# Mutating a helical minibinder against a DYW domain-containing protein

The surface covered by this binder was a largely helical patch near the N-terminus of a DYW domain-containing protein from fabids, with exposed nonpolar side chains bordered by polar and acidic ones. The 66-residue minibinder lay against it with two helices and their connecting loop. Nothing was measured: all structures and outcomes here came from computational prediction.

Target sequence: MEVIMTMPFKPDALIYKTLLGACKSHRNIALGEYVARQGTELDPSDPAFYVLLANLYEESGQPDLAKSTRRVMRERGLKKNPGQCWMEIRNKVHLFNAGDRSHPQINEIHEKVESLITELKNRGNLYQDYEDSSYHSEKLAVAFGLLRTPQNASIRISKNMLICSECHNFIMLVTQFVDREIIVRDGNRLHVFKKGECSCMVAASLQQDEIFHNSVCHS

Starting binder: SAKARLDRDLLRKAQFVMRNLRMMKRHGHPNLKRTAAVALPVLRPLFEDSAFRGEFDDMAREIRAM

## 1. Leucine in place of Val17

Leucine in place of Val17, in the binder's first helix, sharply reduced predicted binding. Valine had rested on the target's Ile15 and Thr18. Leucine kept both and reached Leu19, but the binder's Met23 lost target Pro11. Leucine branches farther from the backbone, and that shape may have fitted poorly despite the added contact. The starting design was kept.

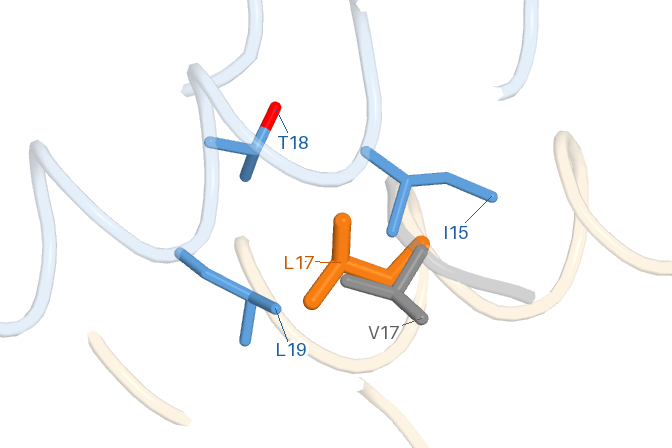
Leucine in place of Val17 beside target Ile15, Thr18 and Leu19, with the old side chain gray, the new one orange and target residues blue. In every panel, a dashed line is a polar contact in that particular model; the description keeps to bonds found in a majority of the models.

## 2. Lysine in place of Arg12, isoleucine in place of Val17

Predicted binding improved with lysine in place of Arg12 and isoleucine in place of Val17. Arginine had touched target Phe212, whereas lysine had no lasting partner. Isoleucine added Leu19 to the target's Ile15 and Thr18 while retaining valine's branch next to the backbone, a plausible advantage, although the two mutations were not separated here. The binder shifted, and its Leu10 left target Ala22. This became the best design so far.

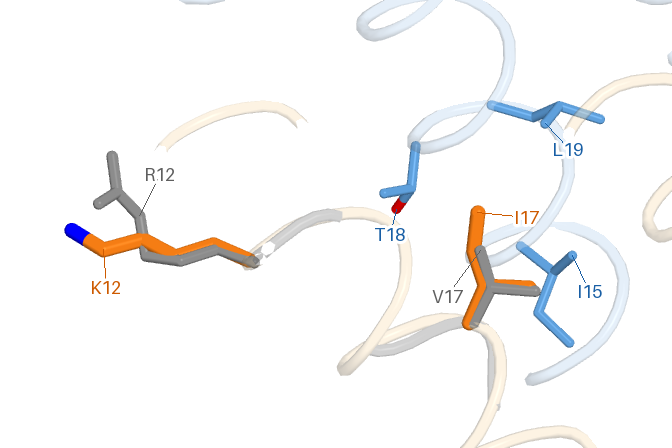
Isoleucine in place of Val17 and lysine in place of Arg12, with target Ile15, Thr18 and Leu19.

## 3. Asparagine in place of Leu10, valine in place of Lys13

Asparagine in place of Leu10, together with valine in place of Lys13, was predicted to be very harmful. Asparagine traded leucine's packing against target His26 for a hydrogen bond. Lysine's long chain had lain across the target's Thr18, Gly21 and Ala22, while valine only grazed Thr18. As the binder moved, its Leu6 and Val42 also lost contacts. Lost packing probably outweighed the new bond, and both mutations were dropped.

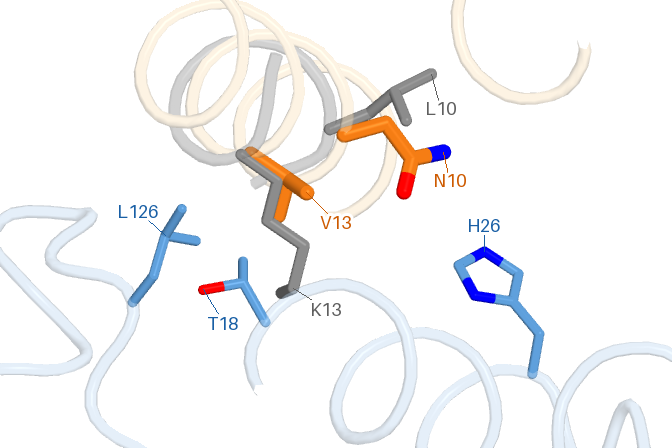
Valine in place of Lys13 and asparagine in place of Leu10, with target Thr18, His26 and Leu126.

## 4. Valine in place of Ile17, arginine in place of Asn20

With valine in place of Ile17 and arginine in place of Asn20, predicted binding was reduced. Valine gave up target Leu19, and arginine lay against Pro11 and Ile15 as asparagine had. The pose changed, separating the binder's Met23 from target Pro11. Either mutation could have been responsible, and neither was kept.

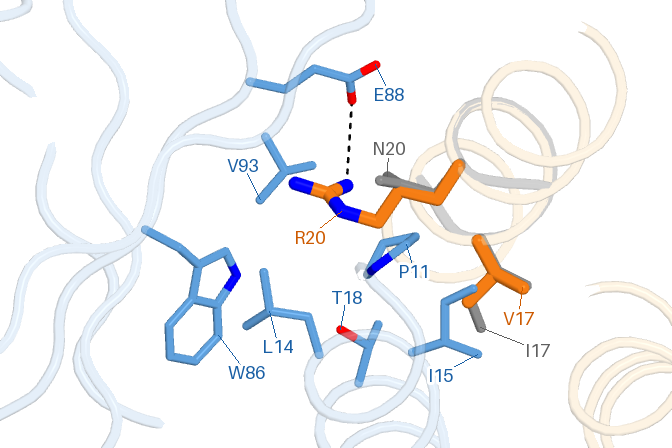
Arginine in place of Asn20 and valine in place of Ile17, with target residues including Pro11, Leu14, Ile15 and Thr18.

## 5. Methionine in place of Phe16

Methionine in place of Phe16 was predicted to destabilize the complex severely. The ring had covered target Leu14 and Thr18, but flexible methionine found no stable contact. The binder shifted, and on its second helix Val42 lost target Tyr34 and Val35 while Leu43 lost Leu19. The ring may therefore have helped position both helices, and it stayed.

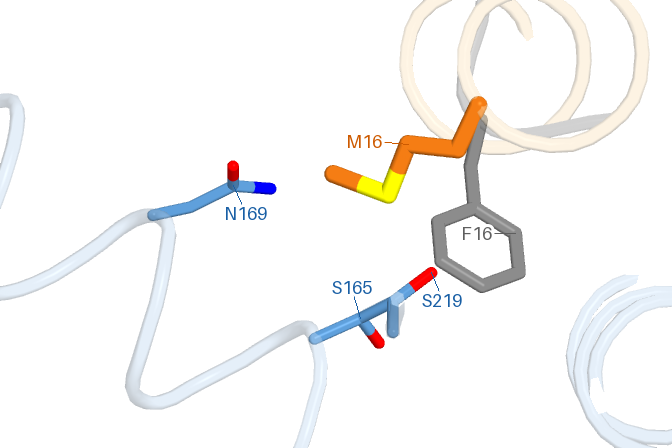
Methionine in place of Phe16, with target Ser165, Asn169 and Ser219.

## 6. Valine in place of Phe16

Predicted binding fell steeply with valine in place of Phe16. Valine left the target's Leu14 and Thr18 and, in a shifted pose, met Leu126 instead. The binder's Val42 and Leu43 lost the same partners as before. Being nonpolar was apparently not enough at this position, so phenylalanine was retained.

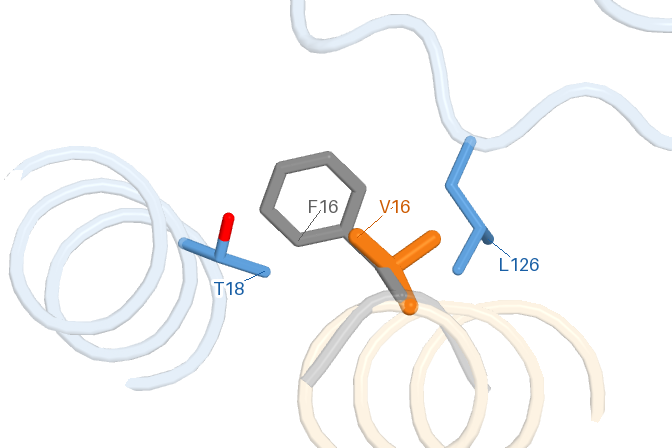
Valine in place of Phe16, with target Thr18 and Leu126.

## 7. Tryptophan in place of Phe16, isoleucine in place of Val42

Tryptophan in place of Phe16 and isoleucine in place of Val42 greatly reduced predicted binding. The larger ring only brushed target Leu14 and Thr18. On the second helix, isoleucine kept the target's Leu19 and Leu31 but lost Tyr34 and Val35. The binder moved, with further losses at its Leu6, Leu43 and Leu46. Extra bulk at either site may have spoiled the fit, and the pair was discarded.

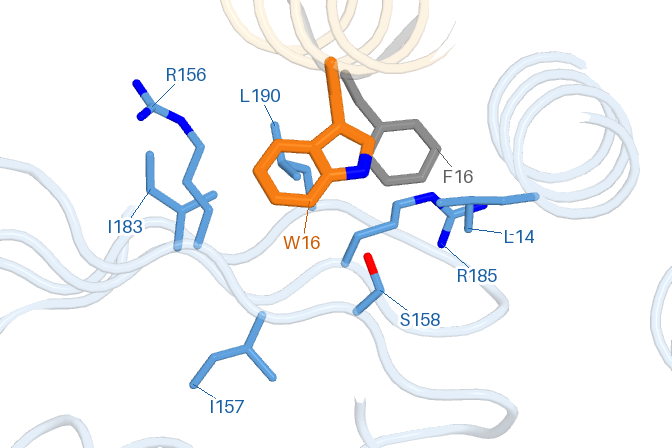
Tryptophan in place of Phe16, with target residues including Leu14, Arg156 and Ile183.

## 8. Arginine in place of Asn20

On its own, arginine in place of Asn20 was predicted to be highly harmful. It kept target Ile15 but exchanged Pro11 for Leu14, and the displaced binder's Val42 lost target Tyr34 and Val35. A long, charged side chain seemed ill suited to these nonpolar neighbours. The contacts did not explain why the penalty was milder in variant 4. Asparagine remained.

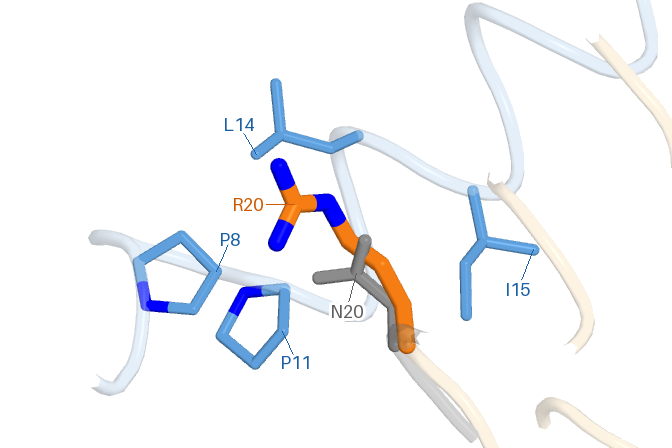
Arginine in place of Asn20, with target Pro8, Pro11, Leu14 and Ile15.

## 9. Isoleucine in place of Arg34, asparagine in place of Leu43

Isoleucine in place of Arg34, combined with asparagine in place of Leu43, was predicted to destabilize the complex greatly. No reliable binding arrangement emerged, so the new contacts could not be read. Arginine had lightly touched the target's Tyr16, Gln38, Glu41 and Leu42, and leucine had rested on Leu19. Removing a charge near an acid and making a packing residue polar could each have hurt. Both were rejected.

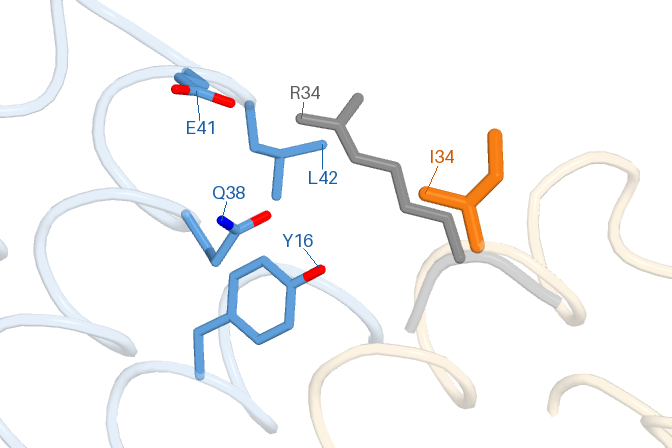
Isoleucine in place of Arg34, overlaid on the earlier design's pose, with target Tyr16, Gln38, Glu41 and Leu42.

## 10. Methionine in place of Arg34

Methionine in place of Arg34 reduced predicted binding. Of arginine's light contacts, only the one with target Tyr16 survived. Methionine is long but lacks a polar tip for the target's Gln38 and Glu41, which suggested that even this loosely held position benefited from polarity. Arginine stayed.

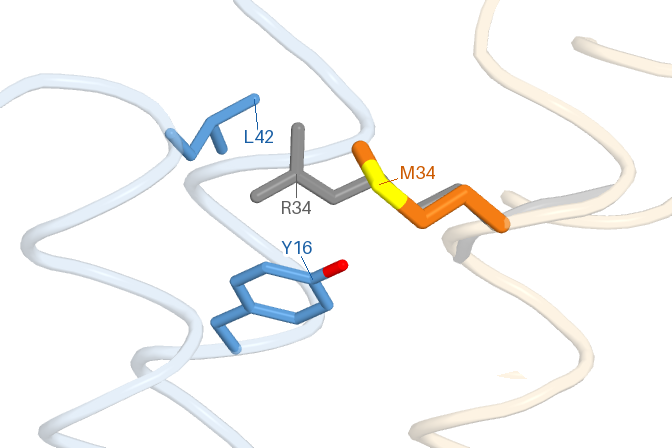
Methionine in place of Arg34, with target Tyr16 and Leu42.

## 11. Glutamate in place of Val42

A large drop in predicted binding followed from glutamate in place of Val42, and the binder could not be placed with confidence. Valine had sat among the target's Leu19, Leu31, Tyr34 and Val35. Burying a carboxylate there would cost it its surrounding water with little in return, the likely reason for the result. Valine was kept.

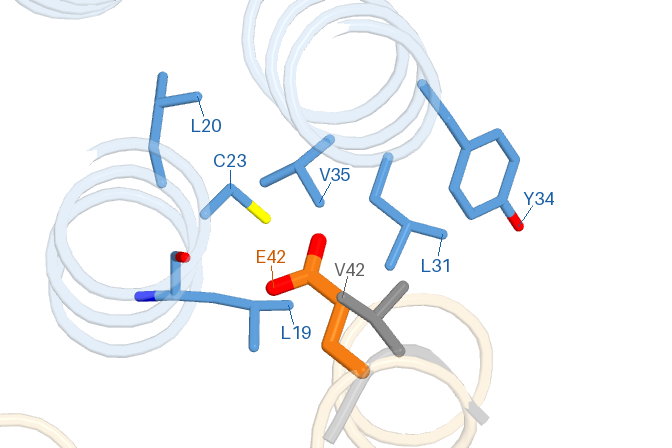
Glutamate in place of Val42, overlaid on the earlier design's pose, with target residues including Leu19, Leu31, Tyr34 and Val35.

## 12. Arginine in place of Pro41

Arginine in place of Pro41 was predicted to stabilize the complex. Proline had made no consistent contact, whereas arginine lay against target Tyr34. In the adjusted pose, the binder's Arg34 hydrogen-bonded to target Gln38, its Leu6 reached His26, and its Pro45 took over Leu31 from Val42. The gain may have come from arginine's affinity for aromatic rings, from removing a proline within the second helix, or both. This variant became the best design so far.

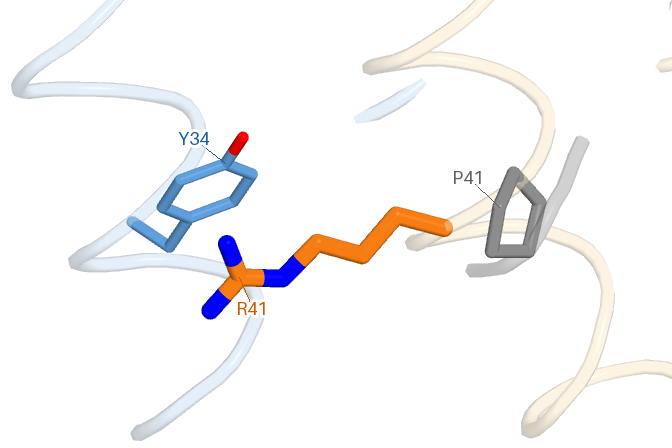
Arginine in place of Pro41, with target Tyr34.

## 13. Leucine in place of Asn31, arginine in place of Ala39

Predicted binding was much reduced by leucine in place of Asn31 and arginine in place of Ala39. The loop asparagine had hydrogen-bonded to target Asp12, and alanine had just reached Leu19. The binder now docked differently, with leucine at target Ser205 and arginine touching Ile15 and forming a salt bridge to Asp12. That bridge evidently did not compensate for leaving the earlier arrangement, and neither mutation was adopted.

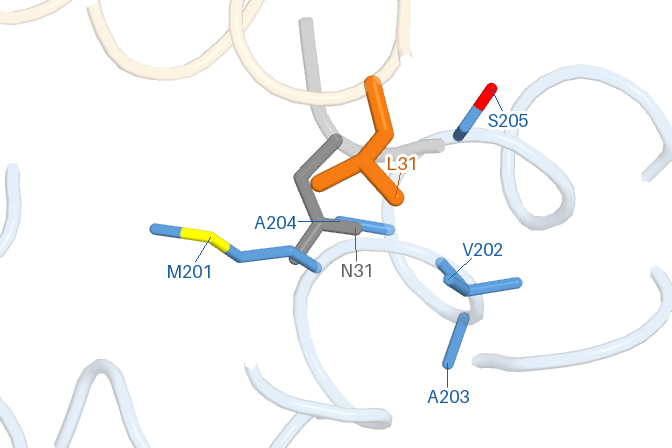
Leucine in place of Asn31, with target residues Met201 through Ser205.

## 14. Arginine in place of Leu21, glutamine in place of Arg34

Arginine in place of Leu21 and glutamine in place of Arg34 left predicted binding essentially unchanged. The new arginine touched target Ile15 more lightly than leucine had. Glutamine lost the salt bridge to target Glu41 but preserved the hydrogen bond to Gln38, and the binder's His29 gained Asp12. A neutral polar group may thus have sufficed at position 34, though opposing effects could have cancelled. The pair was not carried forward.

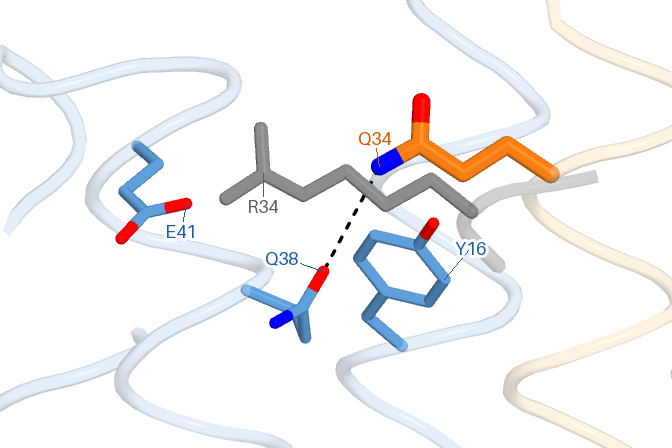
Glutamine in place of Arg34, with target Tyr16, Gln38 and Glu41.

## 15. Methionine in place of Arg41, tyrosine in place of Val42

Methionine in place of Arg41 with tyrosine in place of Val42 was predicted to be strongly harmful. Methionine did not maintain arginine's contact with target Tyr34. The new tyrosine kept the target's Tyr34 and Val35 but swapped Leu19 for Leu31. The binder shifted, its Val38 losing target Tyr34 and Gln38. The bulky ring may have pushed the helix out of place, but its effect was not isolated. Both were dropped.

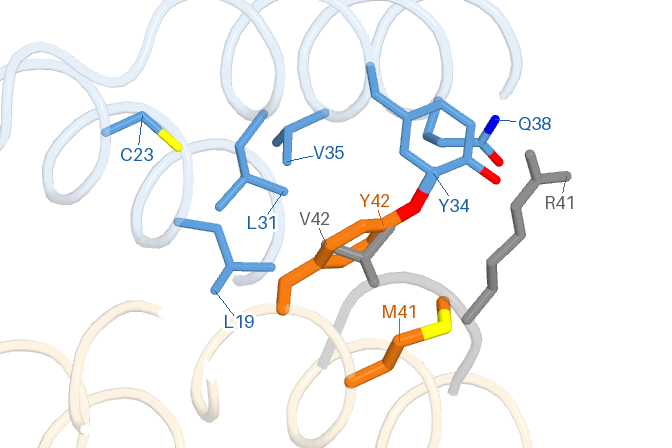
Tyrosine in place of Val42 and methionine in place of Arg41, with target residues including Leu19, Leu31, Tyr34 and Val35.

## 16. Threonine in place of Ile17

Threonine in place of Ile17 was predicted to be harmless, even though it kept only target Ile15 and lost Thr18 and Leu19. Contacts alone therefore did not explain this position. Threonine, valine and isoleucine all branch next to the backbone, unlike leucine, so shape may have mattered more than reach. With no gain, isoleucine remained.

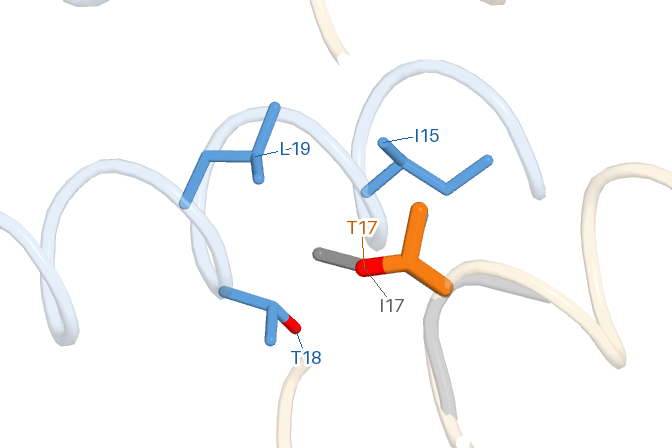
Threonine in place of Ile17, with target Ile15, Thr18 and Leu19.

## 17. Glutamine in place of Arg19, phenylalanine in place of Thr35

Glutamine in place of Arg19 and phenylalanine in place of Thr35 were together predicted to destabilize the complex. Neither residue at position 19 held a steady contact. Phenylalanine kept threonine's partners, target Asp12 and Tyr16, but traded Ile15 for Leu42. The binder moved, and its Met24 and Asn31 both lost target Asp12. Crowding by the ring was a plausible but unproven cause, and the variant was set aside.

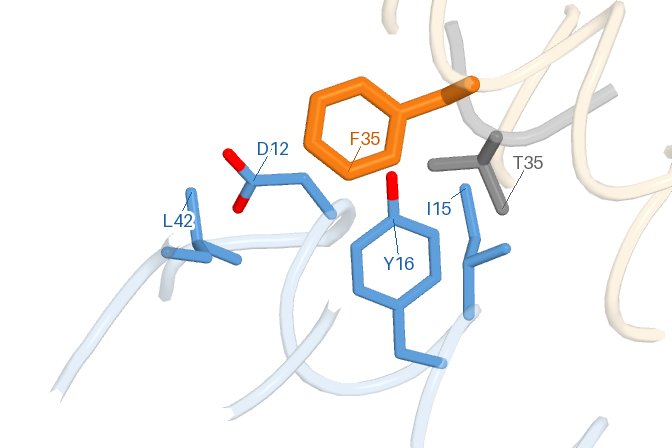
Phenylalanine in place of Thr35, with target Asp12, Ile15, Tyr16 and Leu42.

## 18. Arginine in place of Lys12

Predicted binding was about the same with arginine in place of Lys12, which restored the starting residue. Lysine had no regular partner, and arginine only skimmed target Asn188. This indifference hinted that isoleucine had supplied the gain in variant 2, although the binder had changed since then. Lysine was kept.

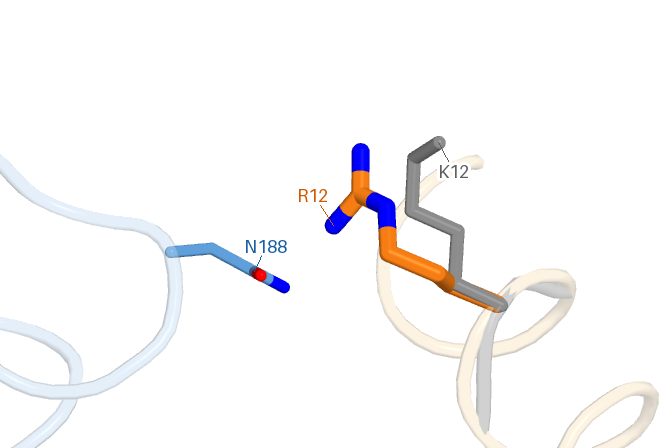
Arginine in place of Lys12, with target Asn188.

## The resulting design and what the target wants

The best design overall was variant 12, carrying lysine in place of Arg12, isoleucine in place of Val17 and arginine in place of Pro41. Its interface was modelled with confidence, and its predicted binding was greatly improved over the start.

Final binder: SAKARLDRDLLKKAQFIMRNLRMMKRHGHPNLKRTAAVALRVLRPLFEDSAFRGEFDDMAREIRAM

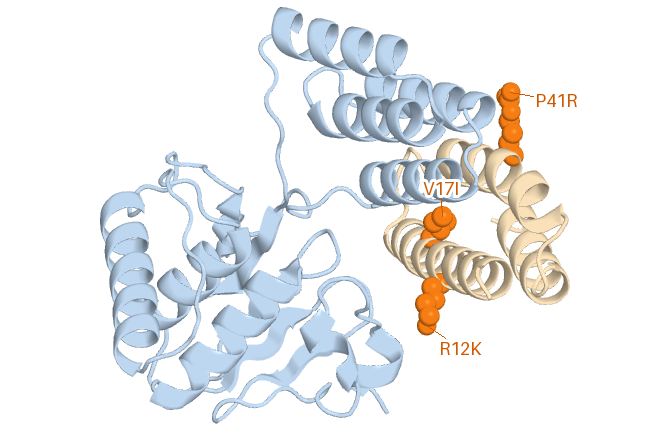
The whole final complex, with the target pale blue, the binder pale orange and the side chains that differ from the start as orange spheres.

On the binder's first helix, the predictions favored phenylalanine at 16 over target Leu14 and Thr18, a side chain branched next to the backbone at 17 against Ile15, and compact asparagine at 20 beside Pro11. The binder's Leu10 and Lys13, tested only together, were best left in place.

On the second helix, they favored small, nonpolar valine at 42 against target Leu19, Tyr34 and Val35, and arginine at 41 alongside Tyr34. Position 34 did best with a polar group able to reach target Gln38. The better designs also kept the hydrogen bond from the binder's loop Asn31 to target Asp12.

The predictions argued against replacing the binder's Phe16, or placing leucine at 17, arginine at 20 or glutamate at 42. On the weaker evidence of paired mutations, they also disfavored added bulk at binder positions 35, 39 and 42.